# Designing a minibinder against TsaB

The target is TsaB, the type 1 dimerization subunit of the tRNA (adenosine(37)-N6)-threonylcarbamoyltransferase complex from Pseudobdellovibrionaceae.

Target sequence: MIILSCDTSTLLGSVAIHKDGQLLVEKSLMRQGSHSDALNLLIKDCLDQAKLNLNNIDLFATGLGPGSFTGIRISFNTMKTLAMTFAKPMAGIDSLKSLAYLNRNARPTENSEICCAINAFKNMLYIATYKIEGESVFETRPPQVVRVQELNNFLQTPILFVGDGYFAYENYLKTHCGDKLIRNENIHDYPTAVAVGHCASLENKFFHWSELLPLYLRASEAEENLNGIKYQPL

Starting binder sequence: MSKEIEKDLKEFFRDMDGDELKSAEKVLELIKEAIKAMEKKLKKAKRDGGDDEYIKQLEDDLKSAREFYKMVKKIYKEAKKER

In silico complex, binder last:
């Protein structure tokens, strides 16, 4: 089974190809914005390096978010367009789960949980917590939006804290969450297509391209403005 | 491609913003290149006297990809004009 995967929910946009659960190639680019100009080039580069054609792909997998609303839609819509053209199934992996997988080896102990945090802007975070048994990722607290001011109360004990949410609010987090945020040099702070492809291979959960939906957790900025959602300063 | 698939495609492209449509155009170019490569592979397999079952599979795959590409491209262009 050959899987083409992508994730563009955060600053790191990436594409990967797996064959029978093994990574063949990954390409990535760090940039601001939706990755709308770059994603197709990353796909082309991966296919060229793997010496594959799009019709050789058996499964199109995408990061579902949460994350950048526009970024999620670019990866999602790209994979749907490919899946429907080649009549292939899709898989979707939430980007917080991708972070948990990537950080399985950065835990202080094998029993340590991981708190995954993606910047949700306007002083908010997309947050979930996980435990890991082998390569399997188990949700201990579901994906949700948490205000940065509430994070200290959300966290009960010191926990490995990963994701770009850390950098987005670093000064505030260091001041108000103190010793609860465990970090080290082995941490991966961006979801990747490698994690998407690997998790899709393990979960073996396939959808028709018309059935798969993104995980937004927040409405778009336009919808929030229409609904009067208010920014809360720190 | 069924009427249900066509309806789903119309809704899919209708919901896209300008950046998403621009990205979709680039993806359609990738698909076009993939179809050209499939054509070359089929031509080579016929020239080299490949297995009949293998050649039939390549022909069926190419026919399917061409039909879907034409429909997707048509609906994409209609969605782009309606904006």
């Amino acid at each position: 089974m050959i899987i083409l995967s992508c994730d563009t929910s955060t600053l790191l946009g990436s594409v990967a190809i797996h064959k029978d659960g093994q990574l063949l190639v990954e390409k990535s680019l760090m940039r601001q914005g939706s990755h709308s100009d770059a994603l197709n080039l990353l796909i082309k580069d991966c296919l060229d390096q793997a010496k594959l054609n799009l019709n050789n792909i058996d499964l199109f997998a995408t990061g579902l978010g949460p994350g950048s609303f526009t970024g999620i839609r670019i990866s999602f819509n790209t994979m749907k367009t490919l899946a429907m053209t080649f009549a292939k199934p899709m898989a979707g992996i939430d980007s917080l789960k991708s972070l948990a997988y990537l950080n399985r080896n950065a835990r202080p102990t094998e029993n340590s949980e991981i708190c995954c945090a993606i910047n949700a802007f306007k002083n908010m975070l997309y947050i979930a917590t996980y435990k890991i048994e082998g390569e399997s990722v188990f949700e201990t607290r579901p994906p949700q939006v948490v205000r940065v001011q509430e994070l200290n109360n959300f966290l009960q004990t010191p926990i490995l804290f990963v994701g770009d949410g850390y950098f987005a609010y670093e000064n505030y987090l260091k001041t108000h969450c103190g010793d609860k945020l465990i970090r080290n040099e082995n941490i991966h702070d961006y979801p990747t297509a490698v994690a998407v492809g690997h998790c899709a291979s393990l979960e073996n959960k396939f959808f028709h391209w018309s059935e798969l939906l993104p995980l937004y957790l927040r409405a778009s900025e336009a919808e929030e403005n229409l609904n009067g959602i208010k920014y809360q300063p720190l | 491609m069924s009427k249900e698939i066509e309806k789903d495609l119309k809704e899919f492209f209708r919901d896209m913003d300008g950046d998403e449509l621009k990205s979709a155009e680039k993806v359609l170019e990738l698909i076009k290149e993939a179809i050209k490569a499939m054509e070359k592979k089929l031509k080579k397999a016929k020239r080299d006297g490949g297995d009949d079952e293998y050649i039939k599979q390549l022909e069926d795959d190419l026919k399917s990809a061409r039909e879907f590409y034409k429909m997707v491209k048509k609906i994409y262009k209609e969605a782009k004009k309606e904006r």

All structures here are predictions, and every binding outcome is computed from them rather than measured.

## Round 1: Glu20Lys and Glu33Asp

How do these changes in the binder's second helix affect the starting design?

Result: The predicted effect is strongly negative, and no reliable binding arrangement emerges. Originally, Glu20 forms a salt bridge with target Arg73, and Glu33 with target Lys44. Lysine probably repels the arginine, while the shorter aspartate may struggle to reach its partner.

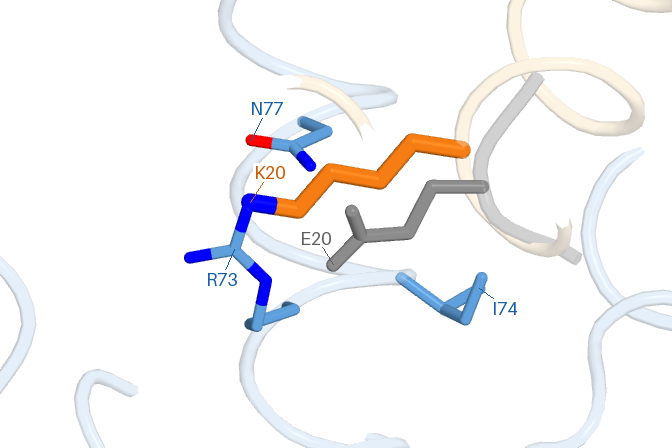
Glu20Lys overlaid on the earlier design near target Arg73, Ile74 and Asn77, with the old side chain gray, the new orange and target residues blue. The close-ups each come from a single predicted structure, whose polar contacts are dashed; only those that persist from model to model count as bonds in the text.

## Round 2: Leu9Phe and Val27Gln

What follows from enlarging residues in the first and second helices?

Result: Predicted binding is weaker. Phe9 trades target Trp209 for Thr81. Gln27 hydrogen-bonds to the backbone of target Thr78, but binder Met16 and Glu20 lose nonpolar contacts, suggesting that the added bulk disturbs the fit.

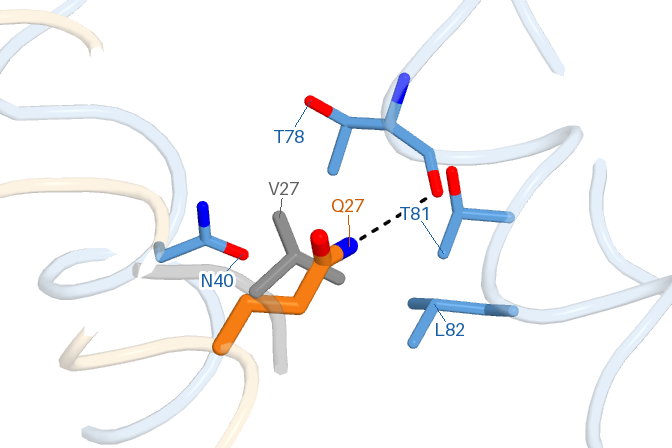
Val27Gln with target Asn40, Thr78, Thr81 and Leu82.

## Round 3: Ile31Arg and Glu33Tyr

How does this second-helix pair fare?

Result: The calculation strongly disfavors it and finds no dependable placement for the binder. Ile31 normally rests against target Leu82, Thr85 and Phe86, a largely nonpolar patch that probably accommodates charge poorly. Tyr33 also cannot form the salt bridge to target Lys44.

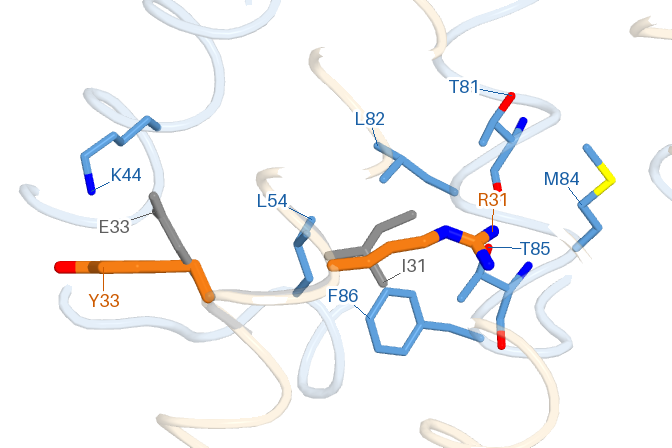
Ile31Arg and Glu33Tyr overlaid on the earlier design near target Lys44, Leu82, Thr85 and Phe86.

## Round 4: Asp19Glu and Glu20Asp

What happens when neighboring acidic residues swap lengths?

Result: Predicted binding is much weaker. Glu19 only grazes target Ser36. Asp20 keeps the salt bridge but loses its packing against target Arg73 and Ile74, so charge alone appears insufficient here.

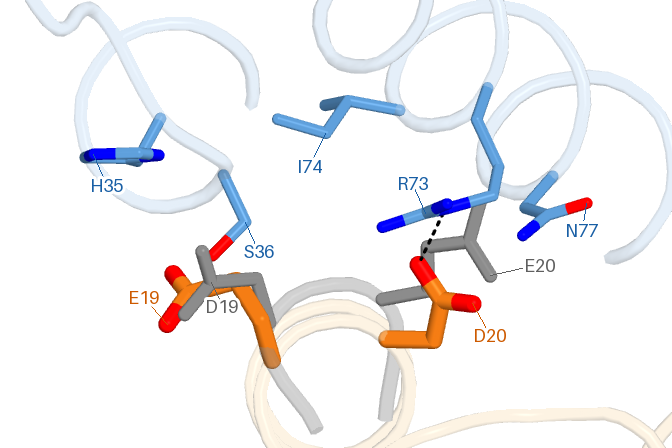
Asp19Glu and Glu20Asp with target Ser36, Arg73 and Ile74.

## Round 5: Ala65Gly and Tyr69Ala

What does trimming the third helix do?

Result: It is predicted to be harmful. Target Phe86 loses contact with binder positions 65 and 31, while position 69 still only brushes target Thr85. Glycine's flexibility and the missing ring may also loosen the binder's fold.

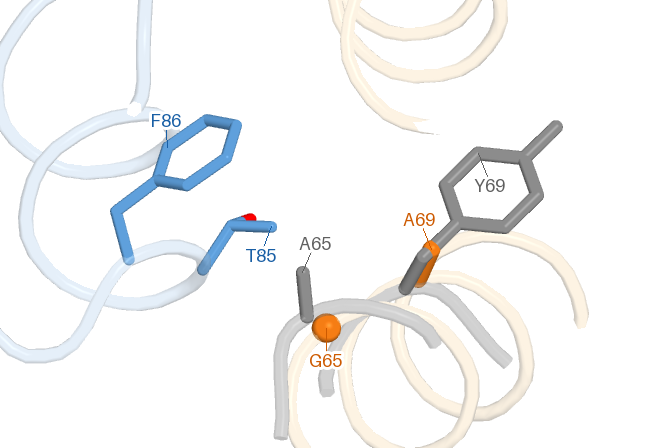
Ala65Gly and Tyr69Ala with target Thr85 and Phe86.

## Round 6: Leu9Lys and Asp15Ser

How does the first helix take these changes?

Result: They are predicted to be harmless, though without enough benefit to be kept. Lys9 preserves contact with target Met84 and Trp209, plausibly through its hydrocarbon stem. Position 15 hydrogen-bonds to target Arg73 through its backbone, which serine does equally well.

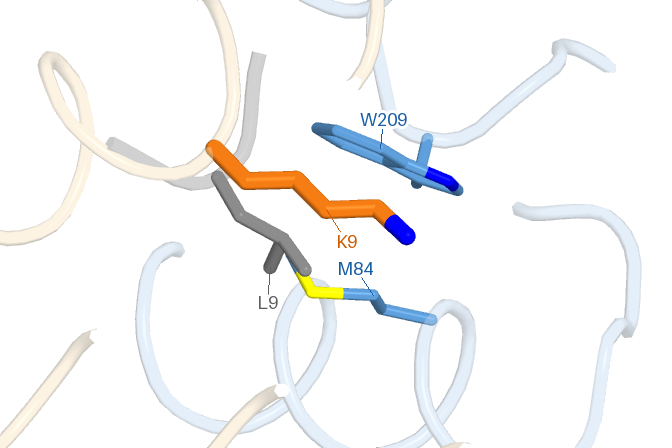
Leu9Lys with target Met84 and Trp209.

## Round 7: Met16Thr and Val27Leu

What comes of changing a loop residue and a second-helix residue together?

Result: The predicted effect is strongly negative, leaving the binder's position uncertain. Val27 fits against target Thr78, Thr81 and Leu82, where leucine may be too large. Shortening Met16 could also sacrifice its contact with target Asn77.

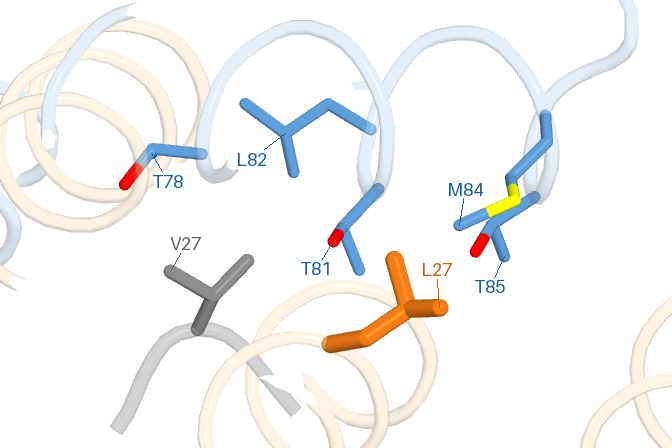
Val27Leu overlaid on the earlier design near target Thr78, Thr81 and Leu82.

## Round 8: Val27Ala and Ala37Val

What if one second-helix residue shrinks while another grows?

Result: Predicted binding is about the same, and neither change is kept. Ala27 retains only target Thr81, while Val37 settles against target Asn53. Position 27 seems to tolerate shrinking better than growth, although Val37 may compensate.

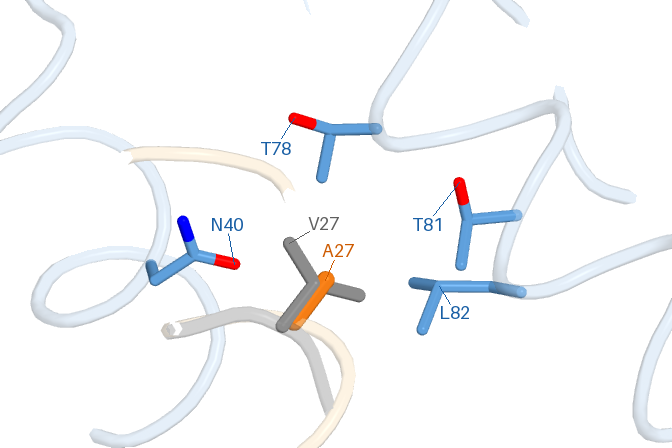
Val27Ala with target Thr78, Thr81 and Leu82.

## Round 9: Leu9Pro and Glu20Asp

How does Asp20 fare alongside a first-helix proline?

Result: The calculation disfavors the pair. Asp20 again keeps only its salt bridge to target Arg73. Pro9 loses target Trp209 and, lacking a backbone amide hydrogen, may distort its helix.

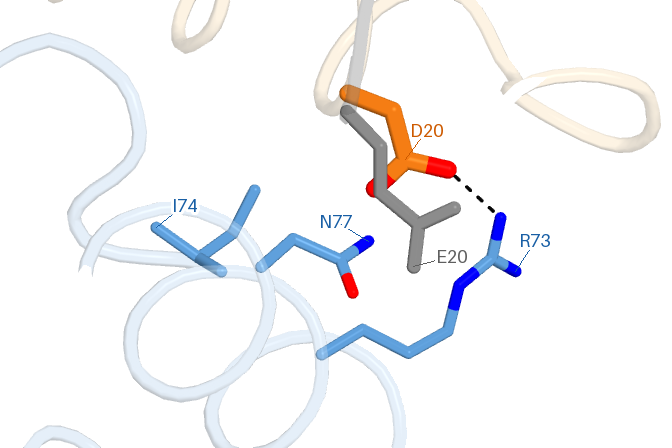
Glu20Asp with target Arg73, Ile74 and Asn77.

## Round 10: Glu20Asp and Lys26Leu

What happens when Asp20 comes with a second-helix leucine?

Result: Predicted binding is far weaker. Leu26 extends the contact with target Asn40 to Ser36 and Asp37, but these polar neighbors probably offer leucine little. Asp20 loses the same packing as before, and its recurrence in weaker designs implicates it, though it is never tested alone.

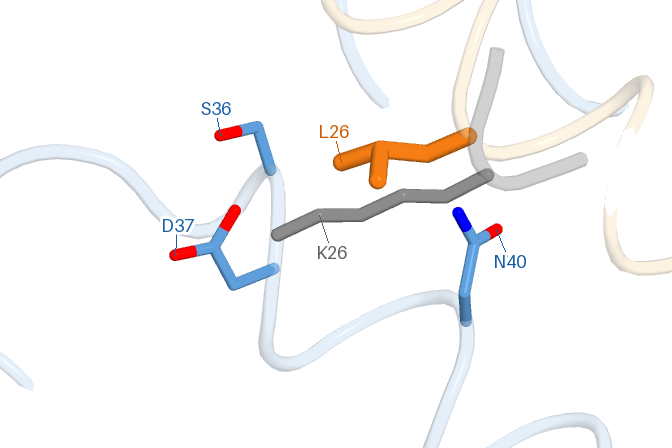
Lys26Leu with target Ser36, Asp37 and Asn40.

## Round 11: Asp19Ser and Ile31Pro

How does the second helix respond to serine and proline?

Result: The predicted effect is neutral, so the starting design stays. Ser19 has no lasting target contact, Pro31 loses target Leu82, and the binder shifts. Binder Asp15 takes over the salt bridge to target Arg73 from Glu20, and binder Tyr76 hydrogen-bonds to target Thr81, perhaps offsetting the losses.

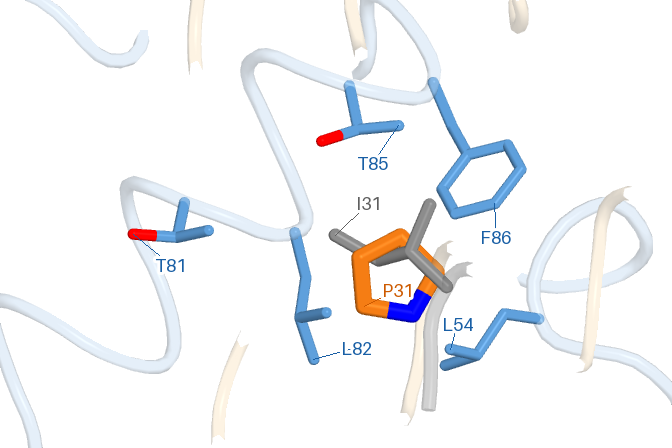
Ile31Pro with target Leu82, Thr85 and Phe86.

## Round 12: Asp19Glu and Ser23Asn

What do longer polar side chains early in the second helix do?

Result: Predicted binding is stronger, and this becomes the best design so far. Glu19 hydrogen-bonds to target Ser34 and Ser36, where aspartate made only glancing contact. Ser23 rested against target Ser36, whereas Asn23 hydrogen-bonds to target Asn40 and Thr78 and meets Ile74. Extra reach seems to suit this polar patch, though Glu19 makes no such bonds in round 4.

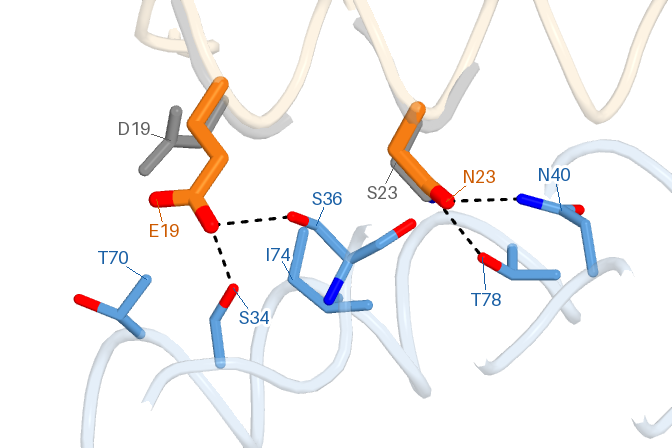
Asp19Glu and Ser23Asn with target Ser34, Ser36, Asn40 and Thr78.

## Round 13: Ala34Thr and Phe68Met

How do these second- and third-helix changes affect the updated design?

Result: They are predicted to be harmless but are not kept. Thr34 gains target Asn55 and Phe86 while losing alanine's backbone hydrogen bond to Asn53. Met68 touches target Met84 as well as Thr85. Gains and losses may cancel.

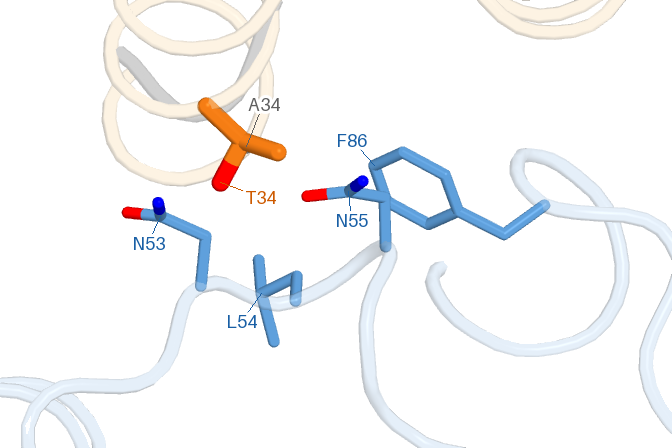
Ala34Thr with target Asn53, Leu54, Asn55 and Phe86.

## Round 14: Lys7Arg and Ala34Thr

How does Thr34 fare with a first-helix arginine?

Result: The predicted effect is negative. Neither residue at position 7 holds a target contact, so suspicion falls on Thr34, which again loses the bond to target Asn53. An indirect effect of Arg7 remains possible.

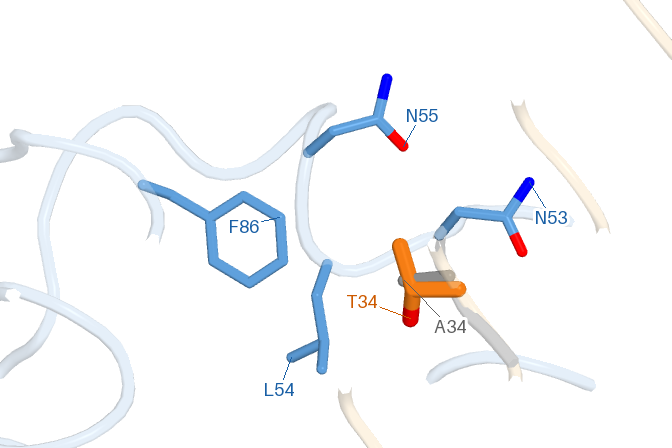
Ala34Thr with target Asn53, Leu54, Asn55 and Phe86.

## Round 15: Phe12Tyr and Glu19Gly

What follows from adding a hydroxyl and removing a side chain?

Result: The calculation strongly disfavors the combination. Tyr12 hydrogen-bonds to target Asn77 and Thr81 but gives up phenylalanine's packing against Lys80 and Met84. Gly19 loses the bonds to target Ser34 and Ser36. Either loss could outweigh the new bonds.

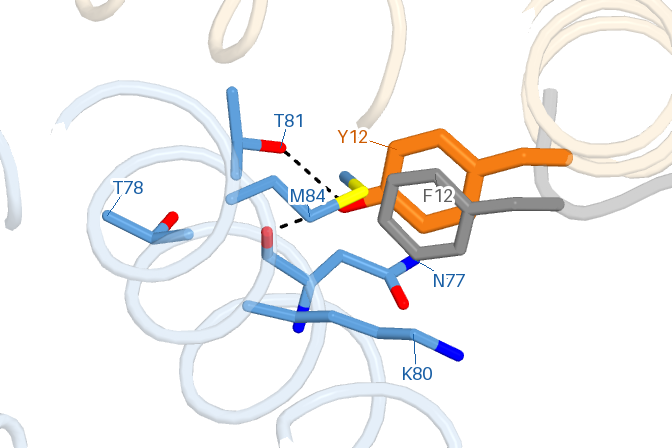
Phe12Tyr with target Asn77, Lys80, Thr81 and Met84.

## Round 16: Val27Thr and Val72Leu

What happens when valines in the second and third helices are replaced?

Result: The pair is predicted to be helpful and joins the best design so far. Thr27 keeps target Thr81 and Leu82 and adds a hydrogen bond to Asn40, which binder Asn23 now also bonds through its backbone. Leu72 only skims target Met84, where valine sat closer. Threonine's valine-like size and added hydroxyl are the likelier explanation.

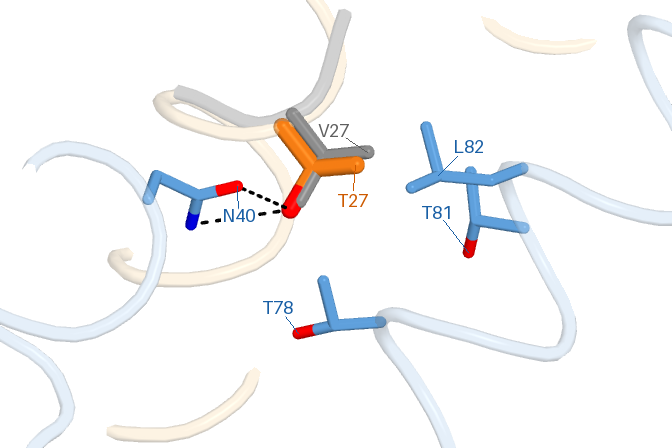
Val27Thr with target Asn40, Thr81 and Leu82.

## Round 17: Leu9Met and Glu20Leu

How do these nonpolar replacements fare?

Result: Predicted binding is weaker. Met9 touches target Met84 just as leucine does. Leu20 lies against target Arg73 and Ile74 but cannot form the salt bridge. Alongside the aspartate variants, this suggests that position 20 needs both length and negative charge.

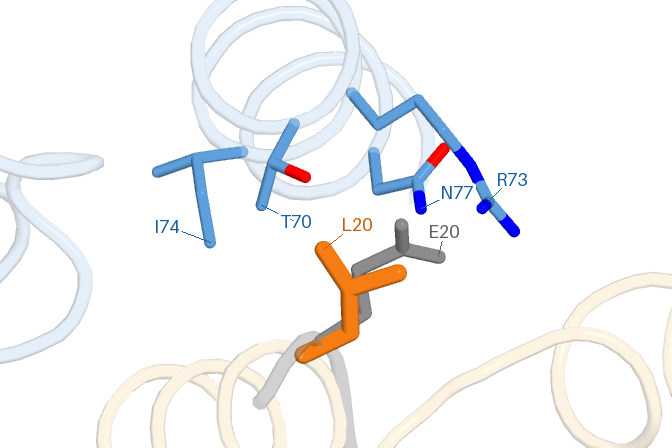
Glu20Leu with target Arg73 and Ile74.

## Round 18: Asp8Gln and Phe68Met

What does Met68 do alongside a first-helix glutamine?

Result: The calculation favors the pair, and both changes are kept. Gln8, like aspartate, only brushes target Trp209 and Ser210. Met68 keeps target Thr85 but loses the Met84 contact that phenylalanine has by this stage. The contacts do not explain the gain.

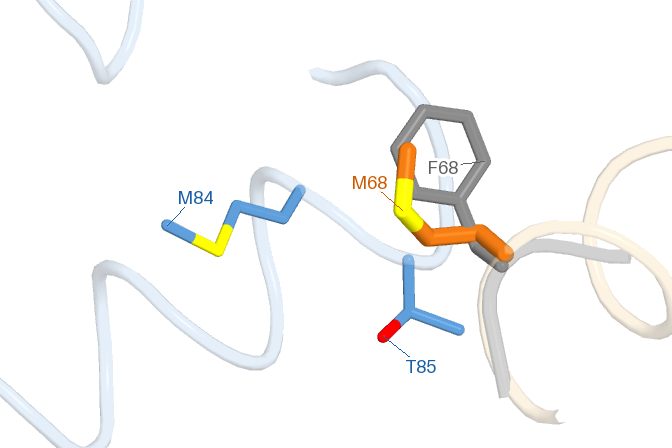
Phe68Met with target Met84 and Thr85.

## What the target wants from a binder

The best design overall carries Asp8Gln, Asp19Glu, Ser23Asn, Val27Thr, Phe68Met and Val72Leu. Its predicted binding is much stronger than that of the starting design, with a confidently modelled interface.

Final binder sequence: MSKEIEKQLKEFFRDMDGEELKNAEKTLELIKEAIKAMEKKLKKAKRDGGDDEYIKQLEDDLKSAREMYKMLKKIYKEAKKER

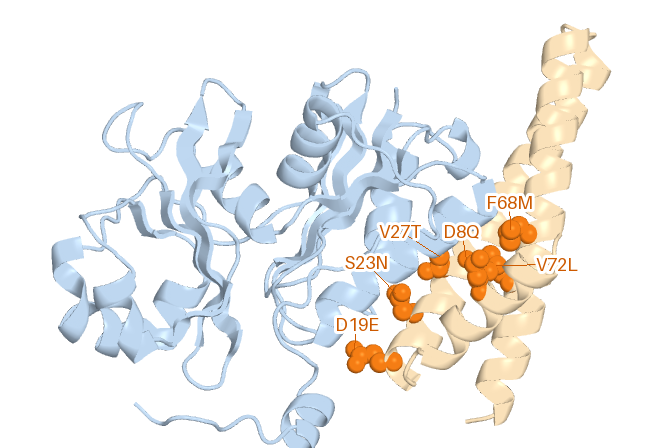
The final complex, with the target pale blue, the binder pale orange and changed side chains as orange spheres.

Because the changes come in pairs, individual preferences are inferences. The binder's second helix carries most of the interface. There the predictions favor Glu19, Asn23 and a small Thr27, which hydrogen-bond to the target's Ser34, Ser36, Asn40 and Thr78. They also favor keeping Glu20 opposite target Arg73 and Glu33 opposite target Lys44.

Nonpolar binder residues support these bonds: Phe12 against target Lys80 and Met84, Ile31 against Leu82, Thr85 and Phe86, and Met68 against Thr85. Small alanines suit binder position 34, beside target Asn53, and position 65, beside target Phe86.

The predictions argue against shortening, neutralizing or reversing the charge of binder Glu20, enlarging position 27, or placing arginine at 31, tyrosine at 12 or glycine at 19 or 65. They favor added hydrogen bonds where the existing packing largely survives.